Single edits to a nanobody against an HTH LytTR-type domain

The target is an HTH LytTR-type domain-containing protein from an unclassified Flavihumibacter.

Target sequence: MVTEELLIRNGKKWVVVPQTQIKYIVSENKLCKVVTATHEYLLSTPLQVLEADLPGHVFIKVHRSCIVAWSSITAITDSAIFIDKLELPVSRKILMDIKNRYQKKYY

Starting nanobody (the binder), numbered sequentially along the chain: DVQLVESGGGSVQAGGSLRLSCAASGKTSSIYAMGWFRQAPGKEREGVAAGITSDGSTYYADSVKGRFTVSLDNAENTVYLQMNSLKPEDTALYYCAATIARTTIESVNIVWFYWGQGTQVTVSS

Here is the predicted structure of the unmutated complex.
């Protein structure tokens, strides 16, 4: 069953995190950090499991340690993507994949 | 891929000094910042010091200012932490970390993509 929310263990309770609130997910020192505009959540779930469970039309893996929400990308250069002020260098292959998503709406 | 290997940990009496090293290998040209974190038993991991590779800017936690110095050797892709006037409160597992993400803010409290395994520092009274 595919849901639009993640259920994340946070101390003694489970927190419901809507996929629409997630900006990016990064693997840091064997934990995954799920970053929203207001909170960061730490999970022991491996990034590859999250990648498999999250819908590809909503999220894209841009680095072996990082998955971003398509909606959080605010700018693209010849070598990097931006999530607001965070500049993340990415491979040429990833940039082409990202540009292809916007192919019909160049201006 | 970037791999980080720490060295230089050990035991020292209070007031002593230690120098930690962390060598980066792999695709090191993409590294924006390198830094040091520590975690003492029963405490949360905290940032200790960091350096920006492009301009050498450095940042320190208040608890270590004046005692610790971070330095970068870009030719060797190595970050150092010189720890002087060590206190028992400095006892912790020290981690090297690196990031490829850049920011326009004055803080390195951002995403750290690569982590070493840690080196133990023990300061006895």
């Amino acid at each position: 069953m595919v849901t639009e929310e993640l259920l994340i263990r946070n101390g003694k309770k489970w927190v419901v995190v809507p996929q629409t609130q997630i900006k990016y997910i990064v693997s840091e020192n064997k934990l995954c950090k799920v970053v929203t505009a207001t909170h960061e959540y730490l999970l022991s779930t491996p990034l590859q499991v999250l990648e498999a469970d999250l819908p590809g039309h909503v999220f894209i893996k841009v680095h072996r340690s990082c998955i971003v929400a398509w909606s959080s990308i605010t700018a693209i250069t010849d070598s990097a993507i931006f999530i607001d002020k965070l500049e993340l260098p990415v491979s040429r292959k990833i940039l082409m994949d990202i540009k292809n998503r916007y192919q019909k709406k160049y201006y | 891929d970037v791999q980080l290997v720490e060295s230089g940990g050990g035991s020292v009496q209070a007031g002593g000094s230690l120098r930690l090293s962390c060598a980066a290998s792999g695709k090191t040209s993409s590294i924006y910042a390198m830094g040091w974190f520590r975690q003492a038993p029963g405490k949360e991991r905290e940032g200790v010091a960091a350096g920006i590779t492009s301009d050498g800017s450095t940042y320190y936690a208040d608890s270590v200012k004046g005692r610790f110095t971070v330095s970068l050797d870009n030719a060797e892709n190595t970050v150092y932490l010189q720890m002087n006037s060590l206190k028992p409160e400095d006892t912790a597992l020290y981690y090297c970390a690196a990031t490829i993400a850049r920011t326009t803010i004055e803080s390195v409290n951002i995403v750290w993509f690569y982590w070493g395994q840690g080196t133990q520092v023990t300061v006895s009274s």

The structures and binding effects described here are plausible, but all are computed predictions rather than measurements.

(1) The first candidate makes the edit Tyr114Val in the parent, meaning the best design so far, here the starting nanobody. Tyr114, in the binder's CDR3 loop, lies against target His63 and hydrogen-bonds to it. The edit is computed to be strongly unfavorable and is dropped. No reliable binding arrangement emerges, probably because valine is short and has neither the ring nor the hydroxyl with which tyrosine can engage a histidine.

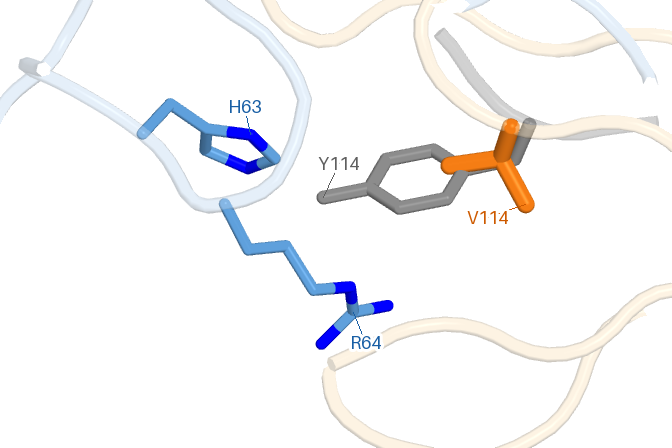
Tyr114Val beside target His63 and Arg64, with the old side chain in gray, the new one in orange and target residues in blue. Here and below, any dashes link polar atoms that lie close in one sampled model; only those that persist from model to model count as bonds in the text.

(2) Tyr114Trp replaces the same partner of target His63 with a larger aromatic residue. This candidate falls far behind the parent in the prediction, and its placement on the target is uncertain. A ring alone is apparently not enough: tryptophan is wider and carries its polar group in a different place. Tyr114 stays.

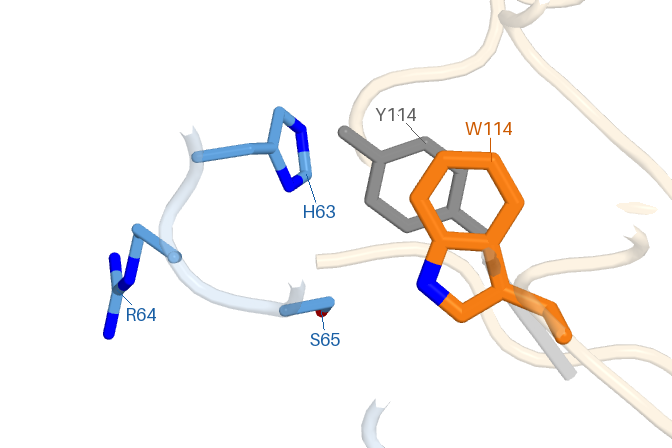
Tyr114Trp with target His63, Arg64 and Ser65.

(3) Trp112Arg alters a CDR3 residue whose backbone hydrogen-bonds to target Glu28. In silico the candidate performs about as well as the parent, which is retained. The binder adopts a different pose, however, with Arg112 against target Val2 and Glu4. A positive side chain may suit the acidic Glu4, but the tie does not show that arginine can replace tryptophan at the original site.

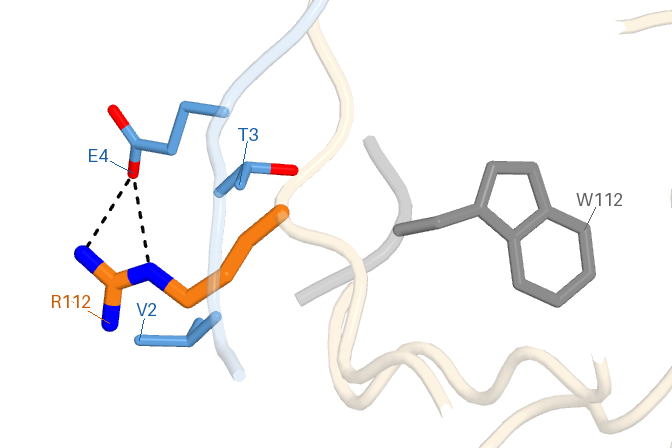
Trp112Arg with target Val2, Thr3 and Glu4, the old binder superimposed on the new pose.

(4) Arg102Ser shortens a CDR3 residue that rests against target Glu87, the two also sharing a hydrogen bond between their backbones. The edit is predicted to destabilize the complex severely and is rejected. The candidate has no dependable pose. Serine could still form the backbone bond, so the loss suggests that arginine's side chain matters, perhaps through its length and its positive charge near the glutamate.

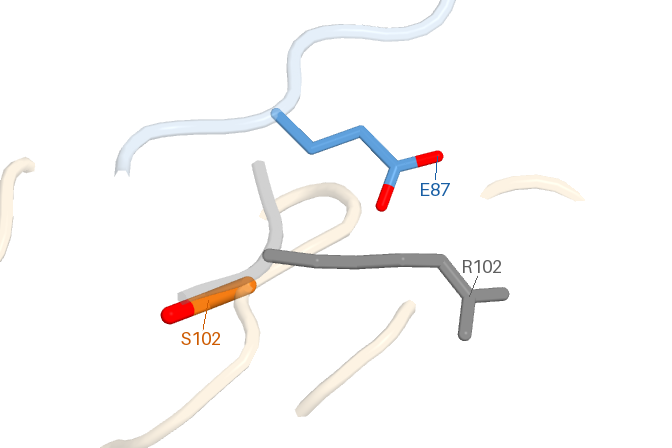
Arg102Ser near target Glu87, with the variant overlaid on the parent's pose.

(5) Phe113Tyr adds a hydroxyl to a CDR3 ring that sits among target Val26, His63, Cys66 and Leu88. The candidate outperforms the parent in silico and takes its place. Tyr113 keeps Val26, His63 and Cys66, and touches Ser65 instead of Leu88. Elsewhere, binder Ile110 gains contact with target Leu86, while binder Asp1 loses its packing against target Arg64, Ala101 its packing against Leu86, and Tyr114 its hydrogen bond to His63. A ring with a polar tip plausibly suits this partly polar site, although the wider rearrangement may also contribute.

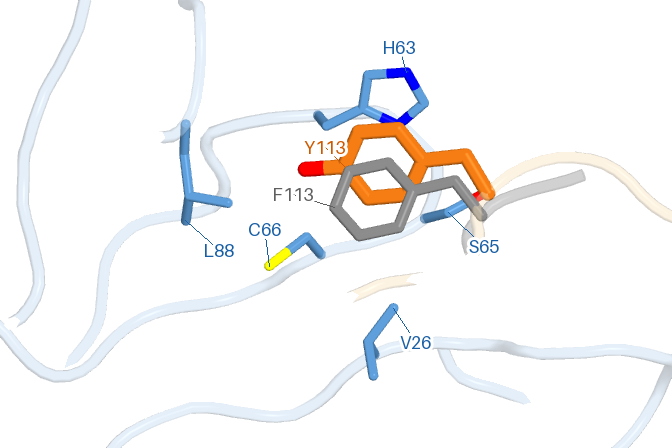
Phe113Tyr among target Val26, His63, Ser65, Cys66 and Leu88.

(6) Ile100Leu is made in the parent that now carries Tyr113, where CDR3 residue Ile100 leans on target Pro89. The result is computed to be highly unfavorable, and the edit is discarded. The binder cannot be placed with confidence. As the two isomers are similarly hydrophobic, shape is the likelier cause: leucine branches farther from the backbone and restrains it less.

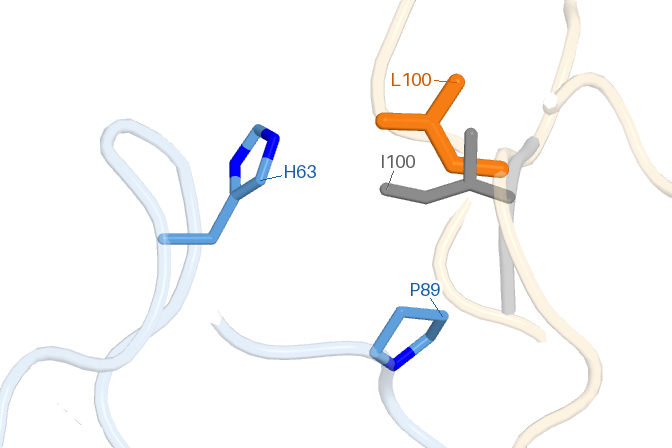
Ile100Leu near target His63 and Pro89, with the variant overlaid on the parent's pose.

(7) Ile100Pro puts a cyclic residue at the same point of contact with target Pro89. This candidate comes out ahead in the prediction and becomes the parent. Pro100 touches Pro89 just as isoleucine does, so the contacts do not explain the gain. Proline may hold the loop in a suitable shape, which would fit the computed order of proline, then isoleucine, then the more flexible leucine.

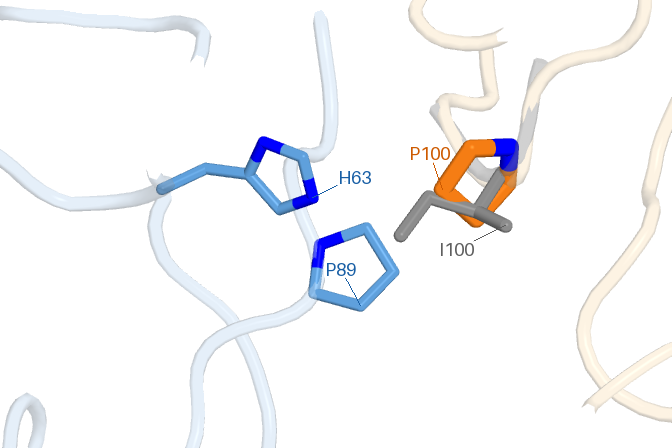
Ile100Pro with target His63 and Pro89.

(8) In the parent with Pro100 and Tyr113, Tyr113Arg exchanges the ring that contacts target Val26, His63, Ser65 and Cys66 for a long, charged chain. The candidate underperforms by a wide margin in silico and is set aside. Its pose is unresolved. Arginine would probably bury a charge near valine and cysteine, with no acidic residue among the ring's neighbors to compensate.

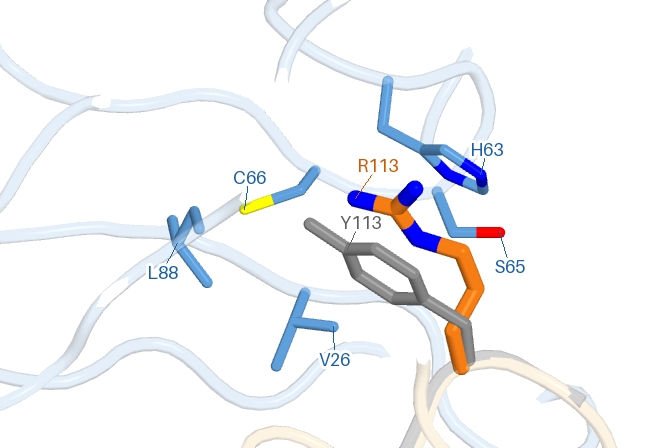
Tyr113Arg near target Val26, His63, Ser65, Cys66 and Leu88, with the variant overlaid on the parent's pose.

(9) Tyr113Lys places a slimmer basic side chain in the same site, between target Val26, His63, Ser65 and Cys66. Marked destabilization of the complex is predicted, so Tyr113 remains. Again no trustworthy arrangement is found. The residues tried here suggest that the site prefers an uncharged aromatic ring, which can carry a polar tip, to a flexible cation.

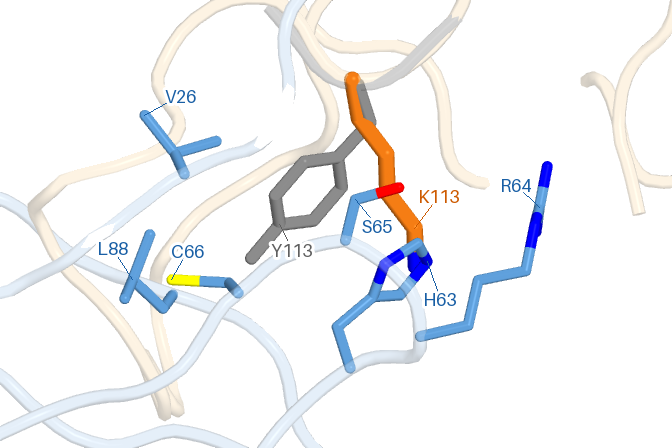
Tyr113Lys near target Val26, His63, Arg64, Ser65, Cys66 and Leu88, with the variant overlaid on the parent's pose.

(10) Thr103Tyr enlarges a CDR3 residue that hydrogen-bonds to the backbone of target Lys85. The edit is computed to be unfavorable and is not kept. Tyr103 only grazes Lys85, and the hydrogen bond is gone. Threonine holds its hydroxyl close to the main chain, whereas tyrosine's probably lies too far out to serve the same partner.

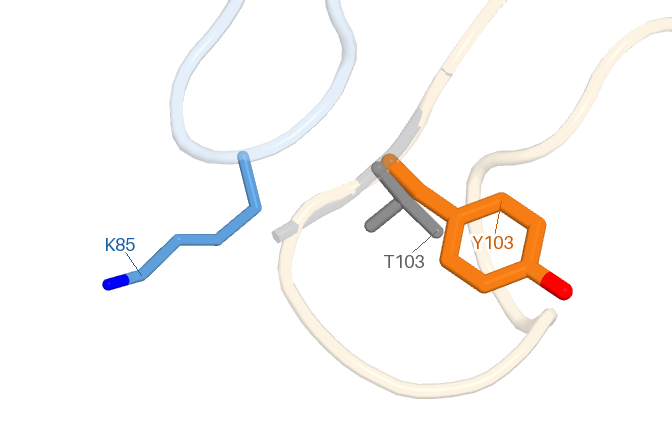
Thr103Tyr beside target Lys85.

(11) Arg102Leu puts a hydrophobic residue where the binder's arginine lies along target Glu87 and bonds to it backbone to backbone. In the prediction the candidate trails far behind the parent, which stands. No convincing pose is obtained. Leucine offers more bulk than serine, but nonpolar bulk seems a poor substitute for a long, basic side chain beside an acidic residue.

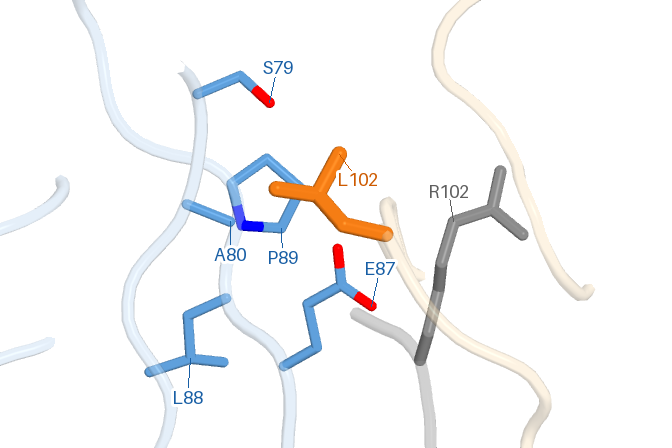
Arg102Leu near target Ser79, Ala80, Glu87, Leu88 and Pro89, with the variant overlaid on the parent's pose.

(12) Tyr114Arg changes a binder residue that, in the current parent, only brushes target His63 and Arg64. The edit is predicted to destabilize the complex greatly and is dropped. The binding mode is left uncertain, and such light contacts do not account for so large a loss. Repulsion from Arg64 is possible, but since uncharged valine and tryptophan also fare poorly, tyrosine may be supporting the shape of the loop.

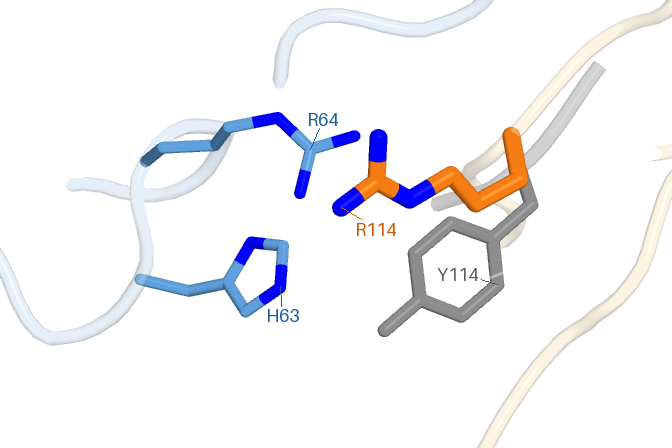
Tyr114Arg with target His63 and Arg64, the variant overlaid on the parent's pose.

(13) Arg102Tyr brings an aromatic ring to the binder position that packs and pairs backbones with target Glu87. The candidate heavily underperforms the parent in silico, and arginine is retained. No pose can be assigned reliably. Tyrosine is large and can donate a hydrogen bond, but it lacks arginine's charge and flexibility, either of which may matter here.

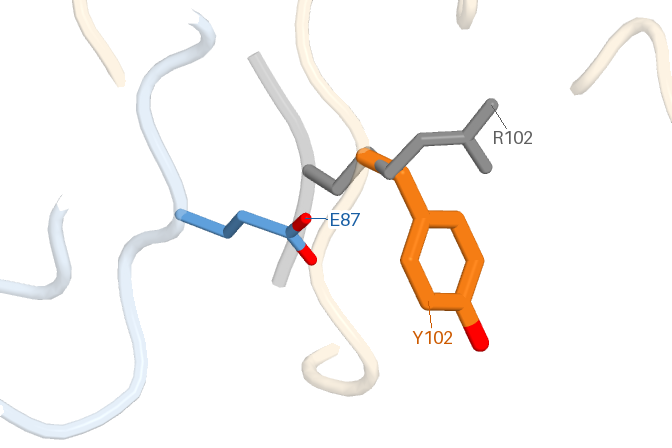
Arg102Tyr near target Glu87, with the variant overlaid on the parent's pose.

(14) Arg102Pro alters both the side chain and the main chain at this same contact with target Glu87. The computed effect is strongly unfavorable, leaving the parent unchanged. This candidate also lacks a credible pose. Proline has no amide hydrogen and could disturb the backbone pairing, although the results for serine, leucine and tyrosine suggest that losing the arginine side chain is costly enough.

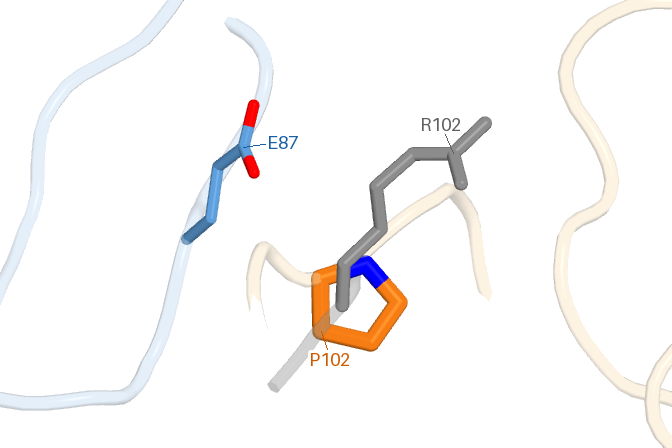
Arg102Pro near target Glu87, with the variant overlaid on the parent's pose.

(15) Val111Gln lengthens a CDR3 residue that sits against target Tyr24 and Val26. The candidate comes out far behind in the prediction and is rejected. Its position on the target is doubtful. A likely reason is that this largely nonpolar strand surface suits a compact hydrocarbon side chain, while glutamine brings an amide that is costly to remove from water.

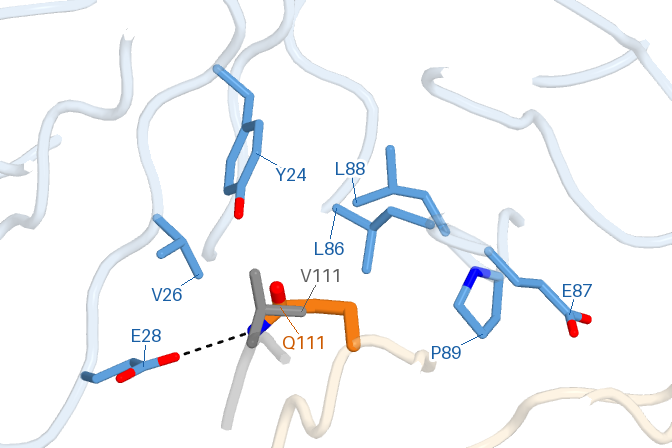
Val111Gln with target Tyr24, Val26, Glu28 and Leu86 through Pro89.

(16) Ala101Glu replaces a small CDR3 residue that skims target Leu86, Glu87, Leu88 and Pro89. The edit is computed to be very unfavorable, and alanine stays. No well-supported complex results. Glutamate may crowd the approach to this strand, and it would put a negative charge near both hydrophobic side chains and the like-charged Glu87.

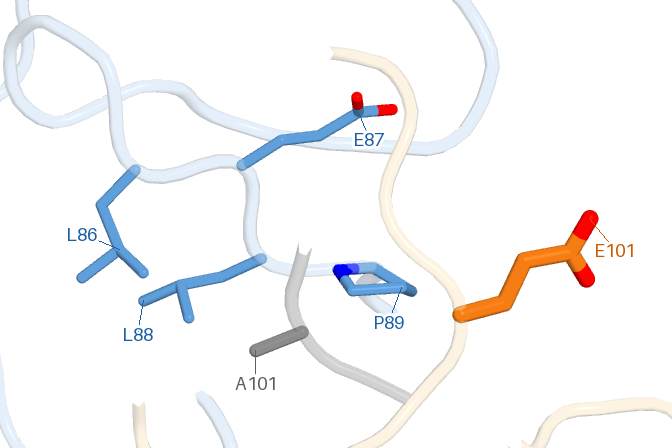
Ala101Glu near target Leu86, Glu87, Leu88 and Pro89, with the variant overlaid on the parent's pose.

(17) Trp112Tyr substitutes a smaller aromatic residue where the binder's backbone hydrogen-bonds to target Glu28. In silico the candidate underperforms sharply and is not carried forward. Tyr112 makes only glancing contact with target Val26, Ser27 and Glu28, and the hydrogen bond is lost. Tryptophan may help position the backbone for that bond. This is compatible with the tie for arginine, which is modelled in another pose altogether.

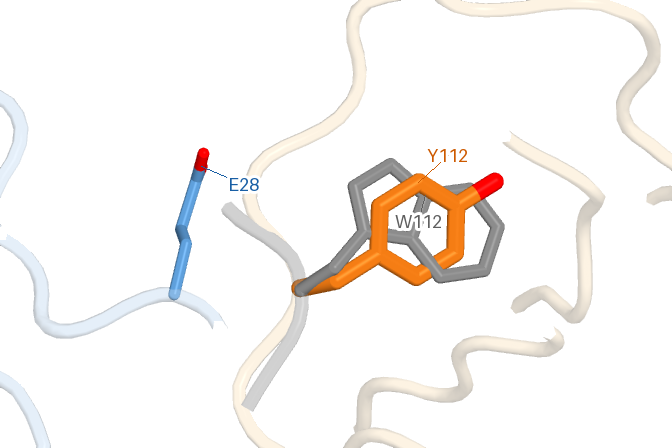
Trp112Tyr beside target Glu28.

(18) Val111Pro closes a ring at the binder position that rests on target Tyr24 and Val26. The edit is predicted to stabilize the complex and is kept. Pro111 preserves both contacts and also reaches target Leu86 and Leu88. Unlike glutamine, proline is compact and nonpolar, so it probably fits well among these hydrophobic residues, and it may stiffen the loop too.

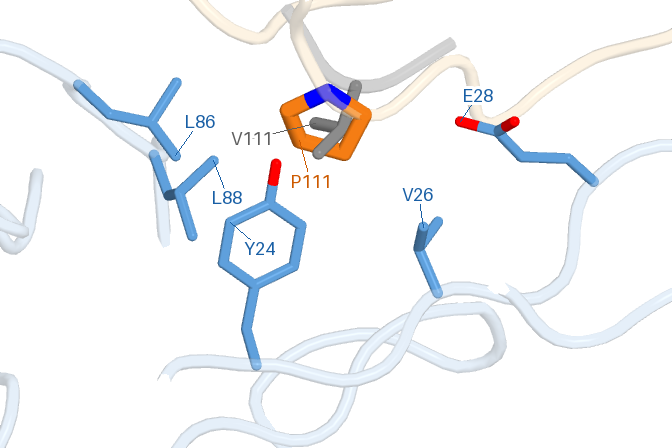
Val111Pro among target Tyr24, Val26, Glu28, Leu86 and Leu88.

The best design overall is candidate 18, which carries Phe113Tyr, Ile100Pro and Val111Pro. It comes out far ahead of the starting nanobody in the prediction, and its interface is modelled with confidence.

Final sequence: DVQLVESGGGSVQAGGSLRLSCAASGKTSSIYAMGWFRQAPGKEREGVAAGITSDGSTYYADSVKGRFTVSLDNAENTVYLQMNSLKPEDTALYYCAATPARTTIESVNIPWYYWGQGTQVTVSS

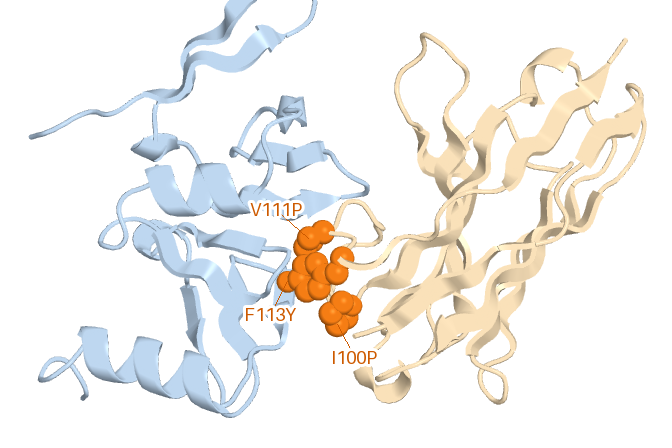
The whole final complex, with the target in pale blue, the binder in pale orange and the side chains that differ from the start as orange spheres.

Against this target, the predictions favor a CDR3 that covers a hydrophobic patch and makes polar contacts around it. The patch formed by target Tyr24, Val26, Leu86 and Leu88 suits a compact nonpolar residue at binder position 111, with proline the best of those tried and Ile110 alongside on Leu86. Proline is also preferred at binder position 100, against target Pro89. The site lined by target Val26, His63, Ser65 and Cys66 favors an aromatic residue at 113, tyrosine more than phenylalanine.

Around this patch, the predictions favor keeping binder Arg102 along target Glu87, Thr103 with its short hydroxyl-bearing side chain at the Lys85 backbone, Trp112 at Glu28, and Tyr114, which hydrogen-bonds to His63 again in the final model. Other modelled contacts are untested by edits. In CDR3, Ile105 meets target Lys85 and Asn109 hydrogen-bonds to target Glu40. In the framework, Arg45 forms a salt bridge with target Glu28, Tyr95 touches Asn29, and Trp115 touches both.

The predictions disfavor a positive charge at binder position 113, a long polar side chain at 111, glutamate at 101, a bulky ring at 103, and every replacement tried at 102 and 114. Even the seemingly conservative Ile100Leu, Trp112Tyr and Tyr114Trp carry large computed penalties, which suggests that the exact shape of a residue matters here as much as its chemical class.